Student: The target is bacterial large ribosomal subunit protein uL29: MKPLNADQLRRMSLAELQKELDNLRNEQYRARVQKTIGQLKDTDSMRQIRRNIARITTIINEKRREANL

The starting nanobody is: QVQLVESGGGSVQAGGSLRLSCAASGYTSSIYIMGWFRQAPGKEREGVAALNWDDGSTYYADSVKGRFTVSLDNAKNTVYLQMNSLKPEDTALYYCAAKLTFTSNPLDPNSMLYWGQGTQVTVSA

Here is the predicted structure of the unmutated complex.
Amino acid sequence: MKPLNADQLRRMSLAELQKELDNLRNEQYRARVQKTIGQLKDTDSMRQIRRNIARITTIINEKRREANL
Amino acid sequence: QVQLVESGGGSVQAGGSLRLSCAASGYTSSIYIMGWFRQAPGKEREGVAALNWDDGSTYYADSVKGRFTVSLDNAKNTVYLQMNSLKPEDTALYYCAAKLTFTSNPLDPNSMLYWGQGTQVTVSA
């Protein structure tokens, strides 16, 4: 999985960004469950999920600030 | 900001073949997964086949393995579904869908961000 580019994320609407964030949070939950029961095989995907959540969250916050100003 | 348009649906007898096309437009450089989903009358929408745009990996539902092939034409931003050895159970409205981020299940319709309007496939006994 390659990281999402910030310029690409900024071209997305808030609704699109929120949908992708919700999906990644669901994936993170699933990965945590697999780790708890000892079935997680790909720890790099957990790292990439966390990186993409952070990137998307940052862009969402930027867009909300711009809309309020 | 991705638009998906399906084509290639129709009626065919059991044992026949069809090829579906899904043309993607808009900001397609961010697509991560693109795939095919179907919904038969009275049933839930289910994943059929999907393709990872980054590395070309393919994913298939068990019910279609060996019969269906998903492929990508990067130059045309188009994903194809070649359906061979069709069965009456394959009768459904077939949708193209895409998403931009990781999924552990590329065939999960709930994770998809963009959807086409669907194309009907009908397989007669």
């Amino acid at each position: 999985m390659k990281p999402l580019n910030a310029d690409q994320l900024r071209r997305m609407s808030l609704a699109e960004l929120q949908k992708e964030l919700d999906n990644l949070r669901n994936e993170q939950y699933r990965a945590r469950v697999q780790k708890t029961i000892g079935q997680l095989k790909d720890t790099d995907s957990m790292r990439q999920i966390r990186r993409n959540i952070a990137r998307i969250t940052t862009i969402i916050n930027e867009k909300r600030r711009e809309a309020n100003l | 900001q991705v638009q998906l348009v399906e084509s290639g649906g129709g009626s065919v007898q059991a044992g026949g073949s069809l090829r579906l096309s899904c043309a993607a437009s808009g900001y397609t450089s961010s697509i991560y997964i693109m795939g095919w989903f179907r919904q038969a009358p009275g049933k839930e929408r289910e994943g059929v086949a999907a393709l990872n745009w980054d590395d070309g990996s393919t994913y298939y539902a068990d019910s279609v393995k060996g019969r269906f092939t998903v492929s990508l034409d990067n130059a045309k931003n188009t994903v194809y579904l070649q359906m061979n050895s069709l069965k009456p159970e394959d009768t459904a409205l077939y949708y193209c869908a895409a998403k931009l981020t990781f999924t552990s299940n590329p065939l999960d319709p709930n994770s998809m961000l963009y959807w086409g309007q669907g194309t009907q496939v009908t397989v007669s006994a």

Tutor: All the structures and binding effects we discuss are computed, and none is measured.

Student: The first round is Met112Trp + Leu113Asn in the nanobody's CDR3, numbering straight along the chain. What did those residues touch?

Tutor: The starting design has no reliable placement, so we cannot say. The modelled interface deteriorates, and the placement stays too uncertain to explain why. The starting design remains our template, the best so far.

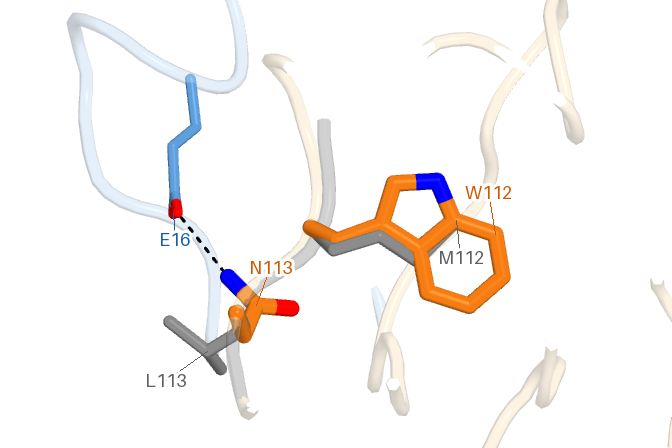
Met112Trp + Leu113Asn near target Glu16, with the old binder overlaid on the new pose: old side chains gray, new ones orange, target residues blue. Dashes in these pictures mark polar contacts in a single prediction; the text counts only contacts that most of the models share.

Student: What about Leu113Gln + Tyr114Lys, also without known contacts?

Tutor: The predicted effect is negative, and no dependable pose emerges. Both rounds make position 113 polar, perhaps removing useful hydrophobic surface, but neither isolates it.

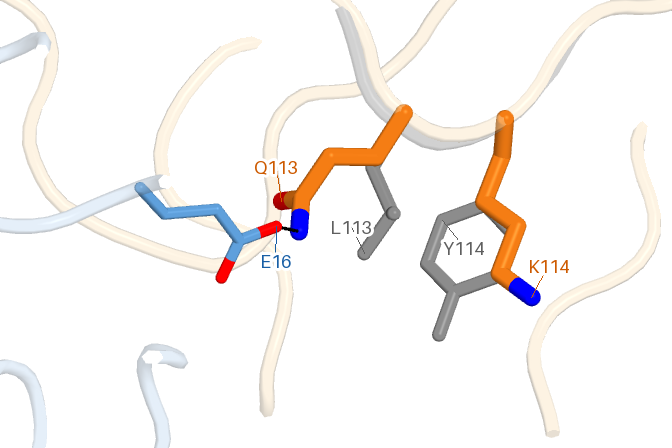
Leu113Gln + Tyr114Lys near target Glu16, with the old binder overlaid.

Student: And Leu100Gln + Thr103Arg, earlier in that unplaced loop?

Tutor: The modelled interface deteriorates, with no trustworthy contacts to interpret. The template stays.

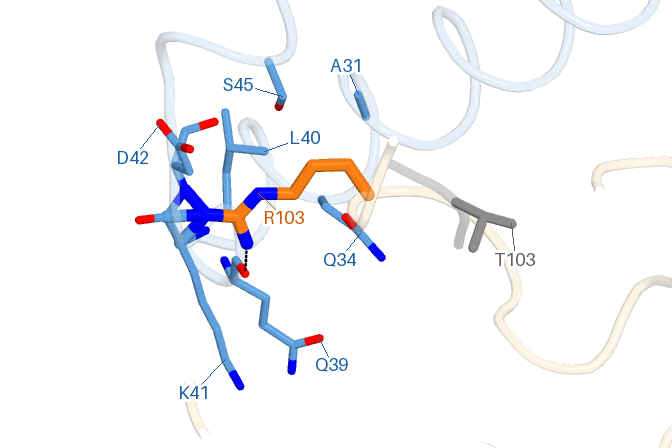
Thr103Arg near target Gln34, Leu40 and Asp42, with the old binder overlaid.

Student: Next is Ser29Gln + Tyr32Glu in CDR1, again with no established contacts.

Tutor: The modelled interface improves greatly, and this becomes the template. A credible pose appears, with Gln29 making a backbone hydrogen bond to the target's Lys2 and Glu32 packing against that lysine. An acidic residue plausibly suits this positively charged end of the target, though the swaps share the credit.

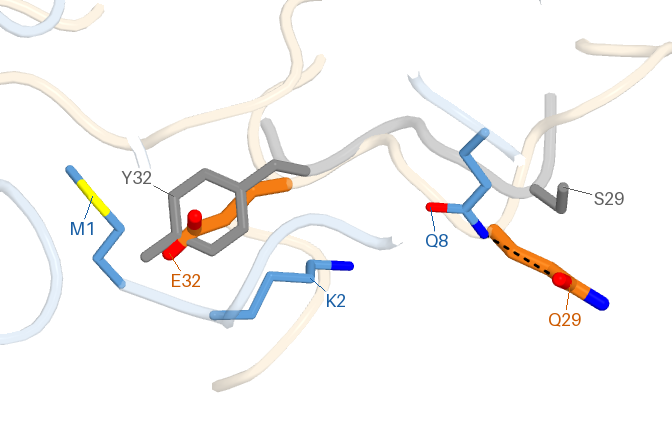
Ser29Gln + Tyr32Glu with target Met1, Lys2 and Gln8.

Student: Now Ile31Phe + Leu100Phe? Ile31 has a backbone hydrogen bond to target Lys2, and Leu100 rests against target Leu4 and Met12.

Tutor: The predicted effect is positive, so both carry forward. Phe31 keeps that bond. Phe100 packs against target Gln8 and Met12 and adds a backbone hydrogen bond to Glu20; its ring may fill this patch better. CDR1 also rearranges: Thr28 takes over from Tyr27 against target Gln8 and Arg11, while Gln29 loses its Lys2 bond.

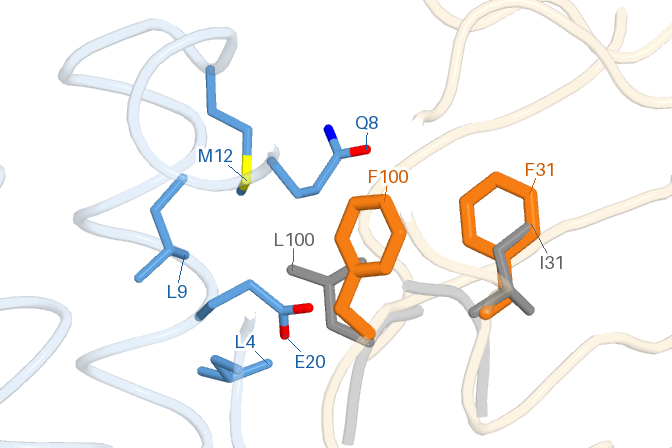
Ile31Phe + Leu100Phe with target Leu4, Gln8, Met12 and Glu20.

Student: How about Glu32Ser + Thr101Tyr? Glu32 now lies against target Met1. Thr101 contacts target Leu4, Leu24 and Glu20, hydrogen-bonding to Glu20 through side chain and backbone.

Tutor: The modelled interface deteriorates sharply. Ser32 only grazes target Lys2. Tyr101 packs against Met1, Glu20 and Leu24 but loses the hydrogen bonds, suggesting that bulk cannot replace a well-placed small hydroxyl.

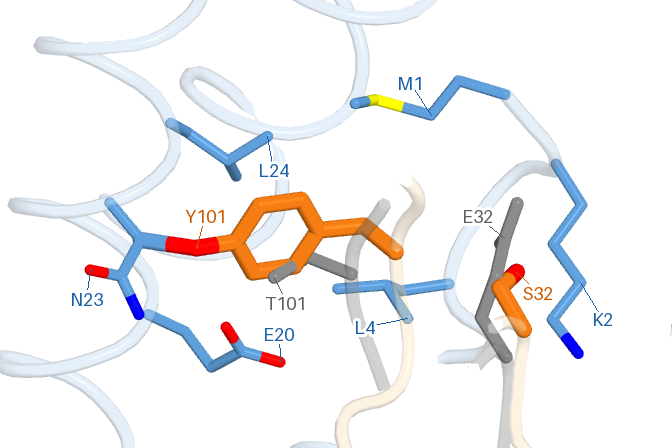
Glu32Ser + Thr101Tyr with target Met1, Lys2, Glu20 and Leu24.

Student: Then Thr101Ile + Ser104Gly? Thr101 is as before, while Ser104 hydrogen-bonds to target Glu27 and Arg30.

Tutor: The predicted effect is negative. Ile101 preserves the packing without the Glu20 bonds, Gly104 retains only a backbone bond to Glu27, and Phe31 loses its bond to target Lys2. Removing hydroxyls beside charged partners probably costs something.

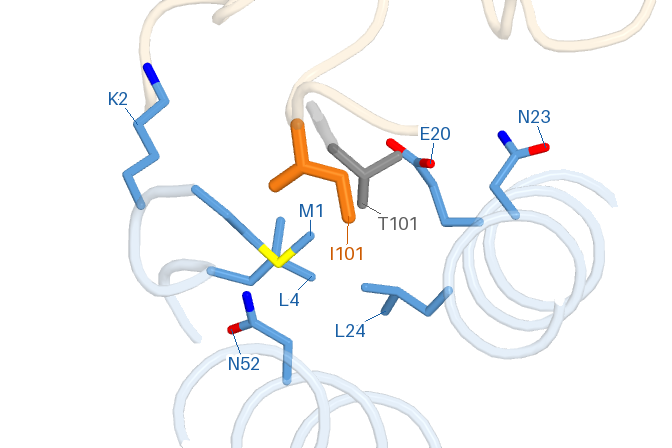
Thr101Ile with target Leu4, Glu20 and Leu24.

Student: What of Gly26Pro + Tyr114Leu? Gly26 skims target Arg11, and Tyr114 packs against and hydrogen-bonds to target Glu16.

Tutor: The predicted effect is strongly negative, and the pose becomes unreliable. Leucine cannot supply tyrosine's hydrogen bond, and proline may distort CDR1; either could be responsible.

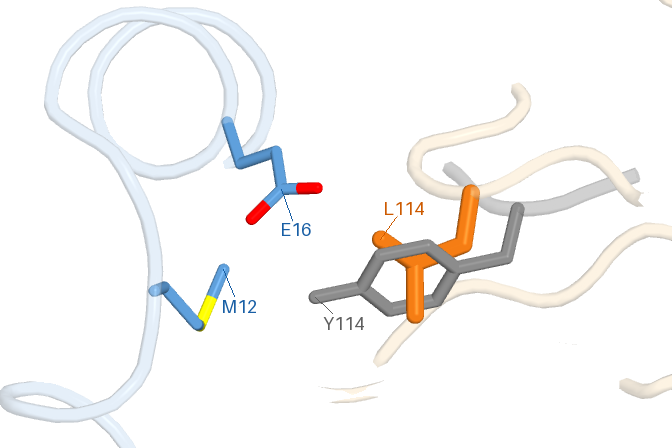
Tyr114Leu with target Met12 and Glu16.

Student: Suppose Gly26Arg + Thr103Leu? Gly26 is still near target Arg11, and Thr103 sits against target Asn23 and Glu27.

Tutor: The modelled interface deteriorates badly, leaving no clear placement. Position 26 may need glycine's backbone freedom, or leucine may be too bulky and oily for those polar neighbours.

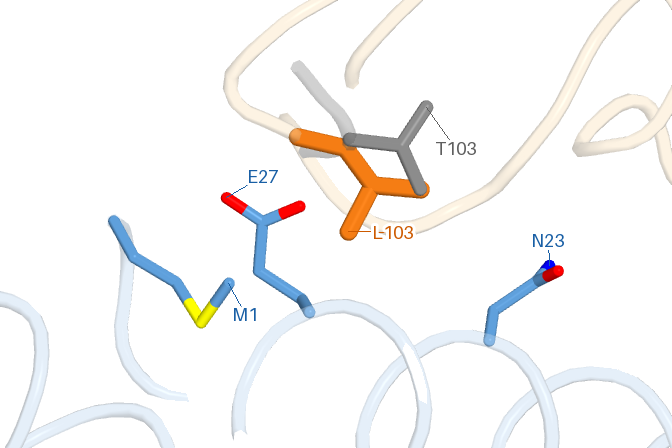
Thr103Leu with target Asn23 and Glu27.

Student: And Phe100Trp + Thr101Pro? Both old residues hydrogen-bond to target Glu20, while packing around Met12 and Leu24 respectively.

Tutor: Here the predicted effect is heavily negative, with no dependable pose. Proline has neither a hydroxyl nor a backbone NH to offer the glutamate, a likely problem, although tryptophan's size could contribute.

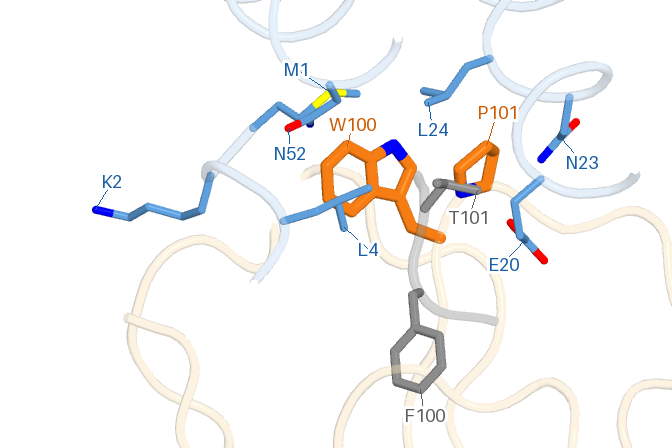
Phe100Trp + Thr101Pro with target Leu4, Glu20 and Leu24.

Student: Next, Asp54Leu + Ser111Gly. Asp54, in CDR2, forms a salt bridge with target Lys2; Ser111 has a backbone hydrogen bond to target Asn23.

Tutor: The modelled interface deteriorates greatly, and its placement becomes uncertain. Leucine removes the charge that paired with the lysine, while glycine may loosen CDR3.

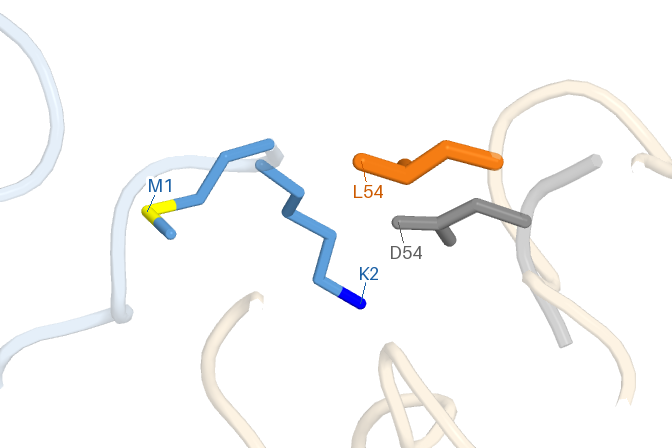
Asp54Leu with target Met1 and Lys2.

Student: What does Ser111Pro do alone, at that same contact with target Asn23?

Tutor: The modelled interface improves, and proline joins the template. It keeps the backbone bond and adds packing against Asn23. Elsewhere, Lys99 gains a salt bridge to target Glu20, and Phe102 settles against Glu27 and Ile49, while Thr103 withdraws from Asn23 and Glu27. Proline may hold the loop in a favorable shape, consistent with glycine's poor showing.

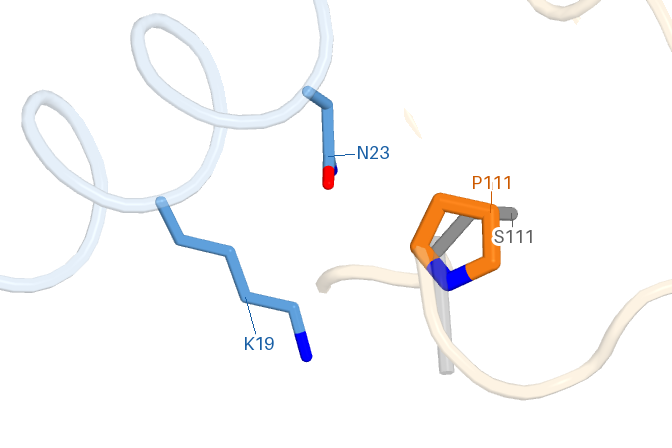
Ser111Pro with target Lys19 and Asn23.

Student: Now Phe102Val + Thr103Arg? Phe102 packs against target Met1, Glu27 and Ile49, whereas Thr103 only brushes Glu27.

Tutor: A large negative effect is predicted, and the pose is no longer credible. Valine probably cannot span the surface the ring covered, and arginine may crowd the loop.

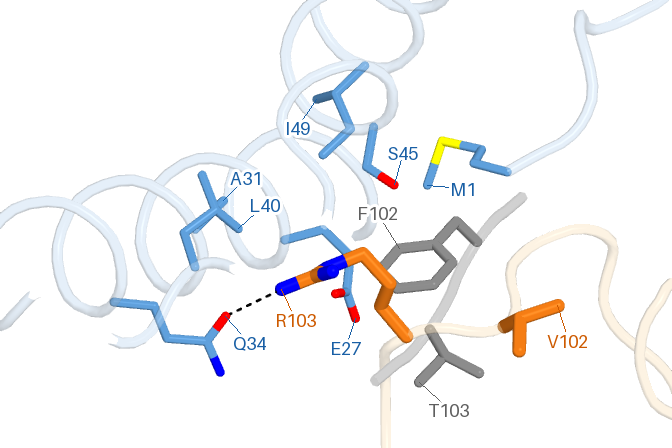
Phe102Val + Thr103Arg with target Met1, Glu27 and Ile49.

Student: How about Tyr27Thr + Thr103Glu? The old residues lightly touch target Gln8 and Glu27 respectively.

Tutor: The modelled interface deteriorates markedly. Thr27 remains peripheral. Glu103 gains a salt bridge to target Arg30 but sits close to Glu27, where repulsion may outweigh it. Gln29's backbone bond to target Gln8, Lys99's salt bridge and Thr101's packing on Leu4 also disappear.

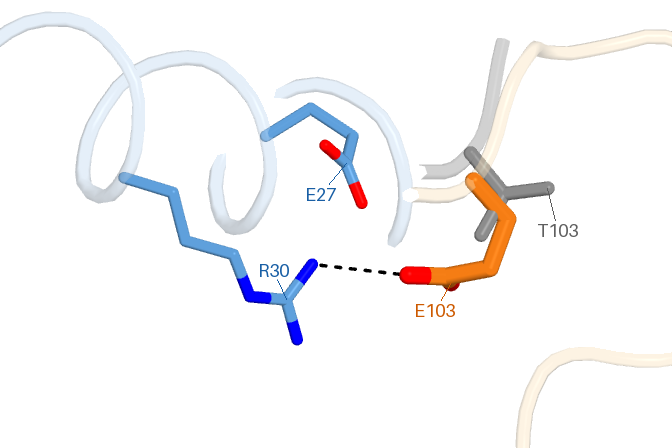
Thr103Glu with target Glu27 and Arg30.

Student: And Tyr27Phe + Thr103Ser, at those same glancing contacts?

Tutor: The predicted effect is positive, and both enter the template. Each new residue still makes little contact, while Lys99's salt bridge and Thr101's packing on target Leu4 are lost here too. The contacts don't explain the gain.

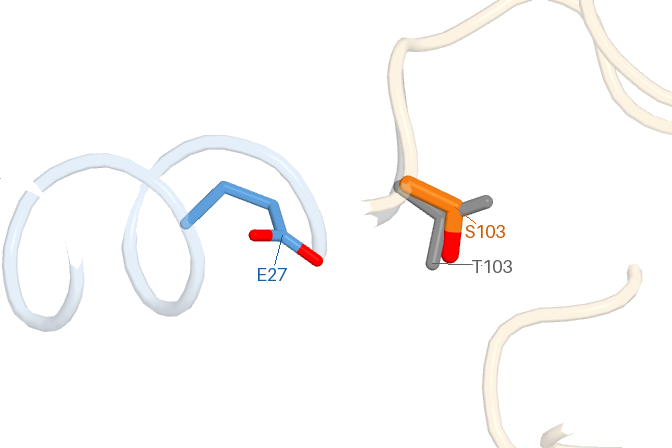
Thr103Ser with target Glu27.

Student: What about Gln29Gly + Ser103Gly? Gln29 now packs against target Lys2, Leu4, Asn5 and Gln8, hydrogen-bonding to Pro3, Asn5 and Gln8. Ser103 skirts target Glu27.

Tutor: The modelled interface deteriorates severely. Gly29 merely grazes Gln8, and neighbouring Thr28 and Ser30 lose contacts too. Gly103 stays marginal, so losing glutamine's reach and amide seems the likelier cause.

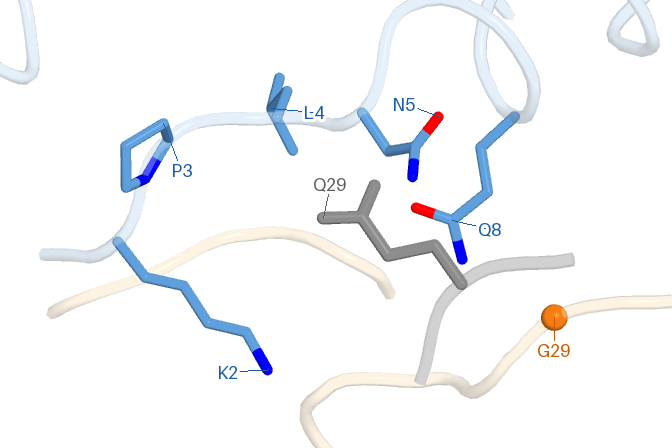
Gln29Gly with target Lys2, Pro3, Leu4, Asn5 and Gln8.

Student: Then Phe31Arg + Phe100Leu? Phe31 makes a backbone bond to target Lys2; Phe100 packs against target Gln8 and Met12 and bonds to Glu20.

Tutor: The predicted effect is strongly negative. Arg31 finds no lasting contact, Leu100 keeps only Met12, and Thr28 and Gln29 lose backbone bonds to Gln8. Arginine may be unwelcome near lysine, and leucine probably covers the patch less well.

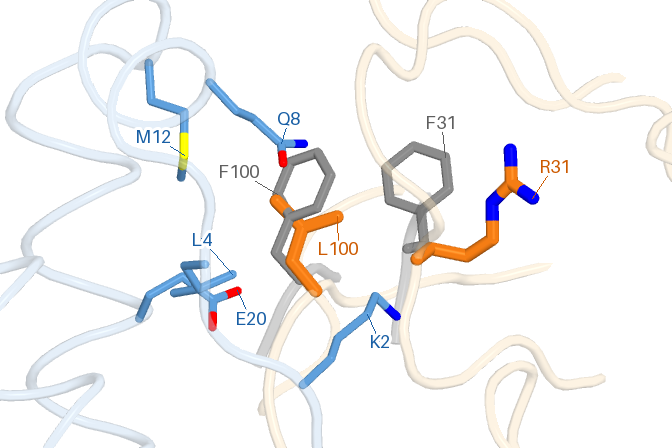
Phe31Arg + Phe100Leu with target Lys2, Gln8, Met12 and Glu20.

Student: Consider Phe27Tyr + Met112Gln. Phe27 hardly reaches target Gln8, and Met112 has a backbone hydrogen bond to target Lys19.

Tutor: The modelled interface deteriorates greatly, losing its defined pose. Earlier templates tolerated Tyr27, so suspicion falls on Gln112; methionine's side chain may support the loop's shape.

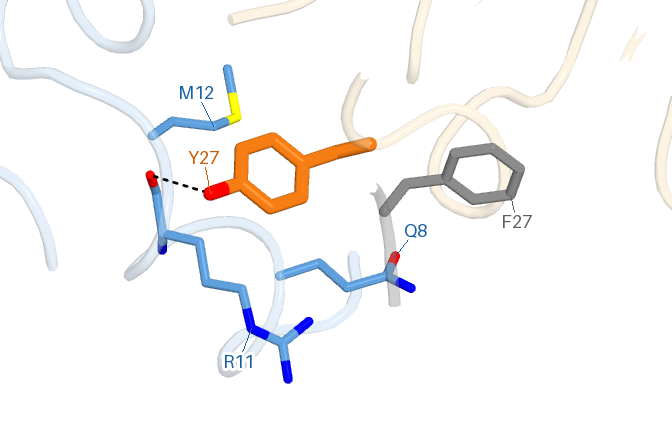
Phe27Tyr with target Gln8, Arg11 and Met12.

Student: And Lys99Tyr + Phe100Trp? Lys99 now just brushes target Glu20 and Asn23, while Phe100 holds its Gln8, Met12 and Glu20 contacts.

Tutor: The predicted effect is large and negative. Tyr99 scarcely meets Glu20. Trp100 extends its packing to target Leu4 but loses the backbone bond to Glu20, while Gln29 and Glu32 lose contacts. The larger ring may displace CDR1, and removing a positive charge near Glu20 could also matter.

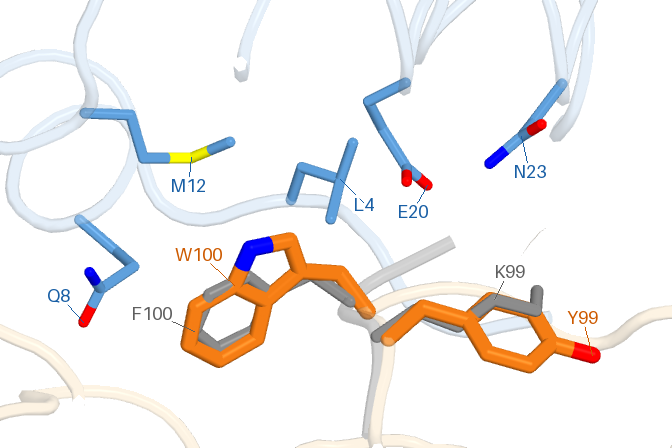
Lys99Tyr + Phe100Trp with target Leu4, Gln8, Met12 and Glu20.

Student: Which design comes out best overall?

Tutor: The template carrying Tyr27Phe + Ser29Gln + Ile31Phe + Tyr32Glu + Leu100Phe + Thr103Ser + Ser111Pro. Its modelled interface is confidently placed and greatly improved over the start.

Its sequence is: QVQLVESGGGSVQAGGSLRLSCAASGFTQSFEIMGWFRQAPGKEREGVAALNWDDGSTYYADSVKGRFTVSLDNAKNTVYLQMNSLKPEDTALYYCAAKFTFSSNPLDPNPMLYWGQGTQVTVSA

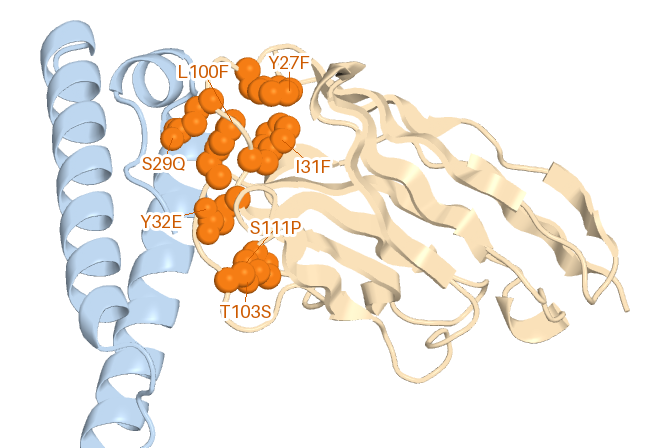
The final complex, with the target pale blue, the binder pale orange and side chains differing from the start as orange spheres.

Student: So what does this target want from a binder?

Tutor: The predictions favor polar contacts along the target's N-terminal stretch: binder Thr28 at Gln8, Gln29 reaching across Lys2 to Gln8, backbone bonds from positions 30 and 31 to Lys2, and acidic Glu32 and Asp54 beside Met1 and Lys2.

Against the target's helices, they favor phenylalanines at binder positions 100 and 102 for packing, and small hydroxyl residues at 101 and 104 for target Glu20 and Glu27. Further along CDR3, Pro111 rests on target Asn23, the backbones of Asn110 and Met112 bond to Lys19, and Leu113 and Tyr114 cover Glu16.

They disfavor stripping those hydroxyls, enlarging Phe100 to tryptophan, shrinking either CDR3 phenylalanine, placing bulk or charge at 103, and replacing Gly26, Gln29 or Pro111's position with residues that upset the loops' shape or reach. Only Ser111Pro is tested alone, so the other preferences are inferences from paired swaps and modelled contacts.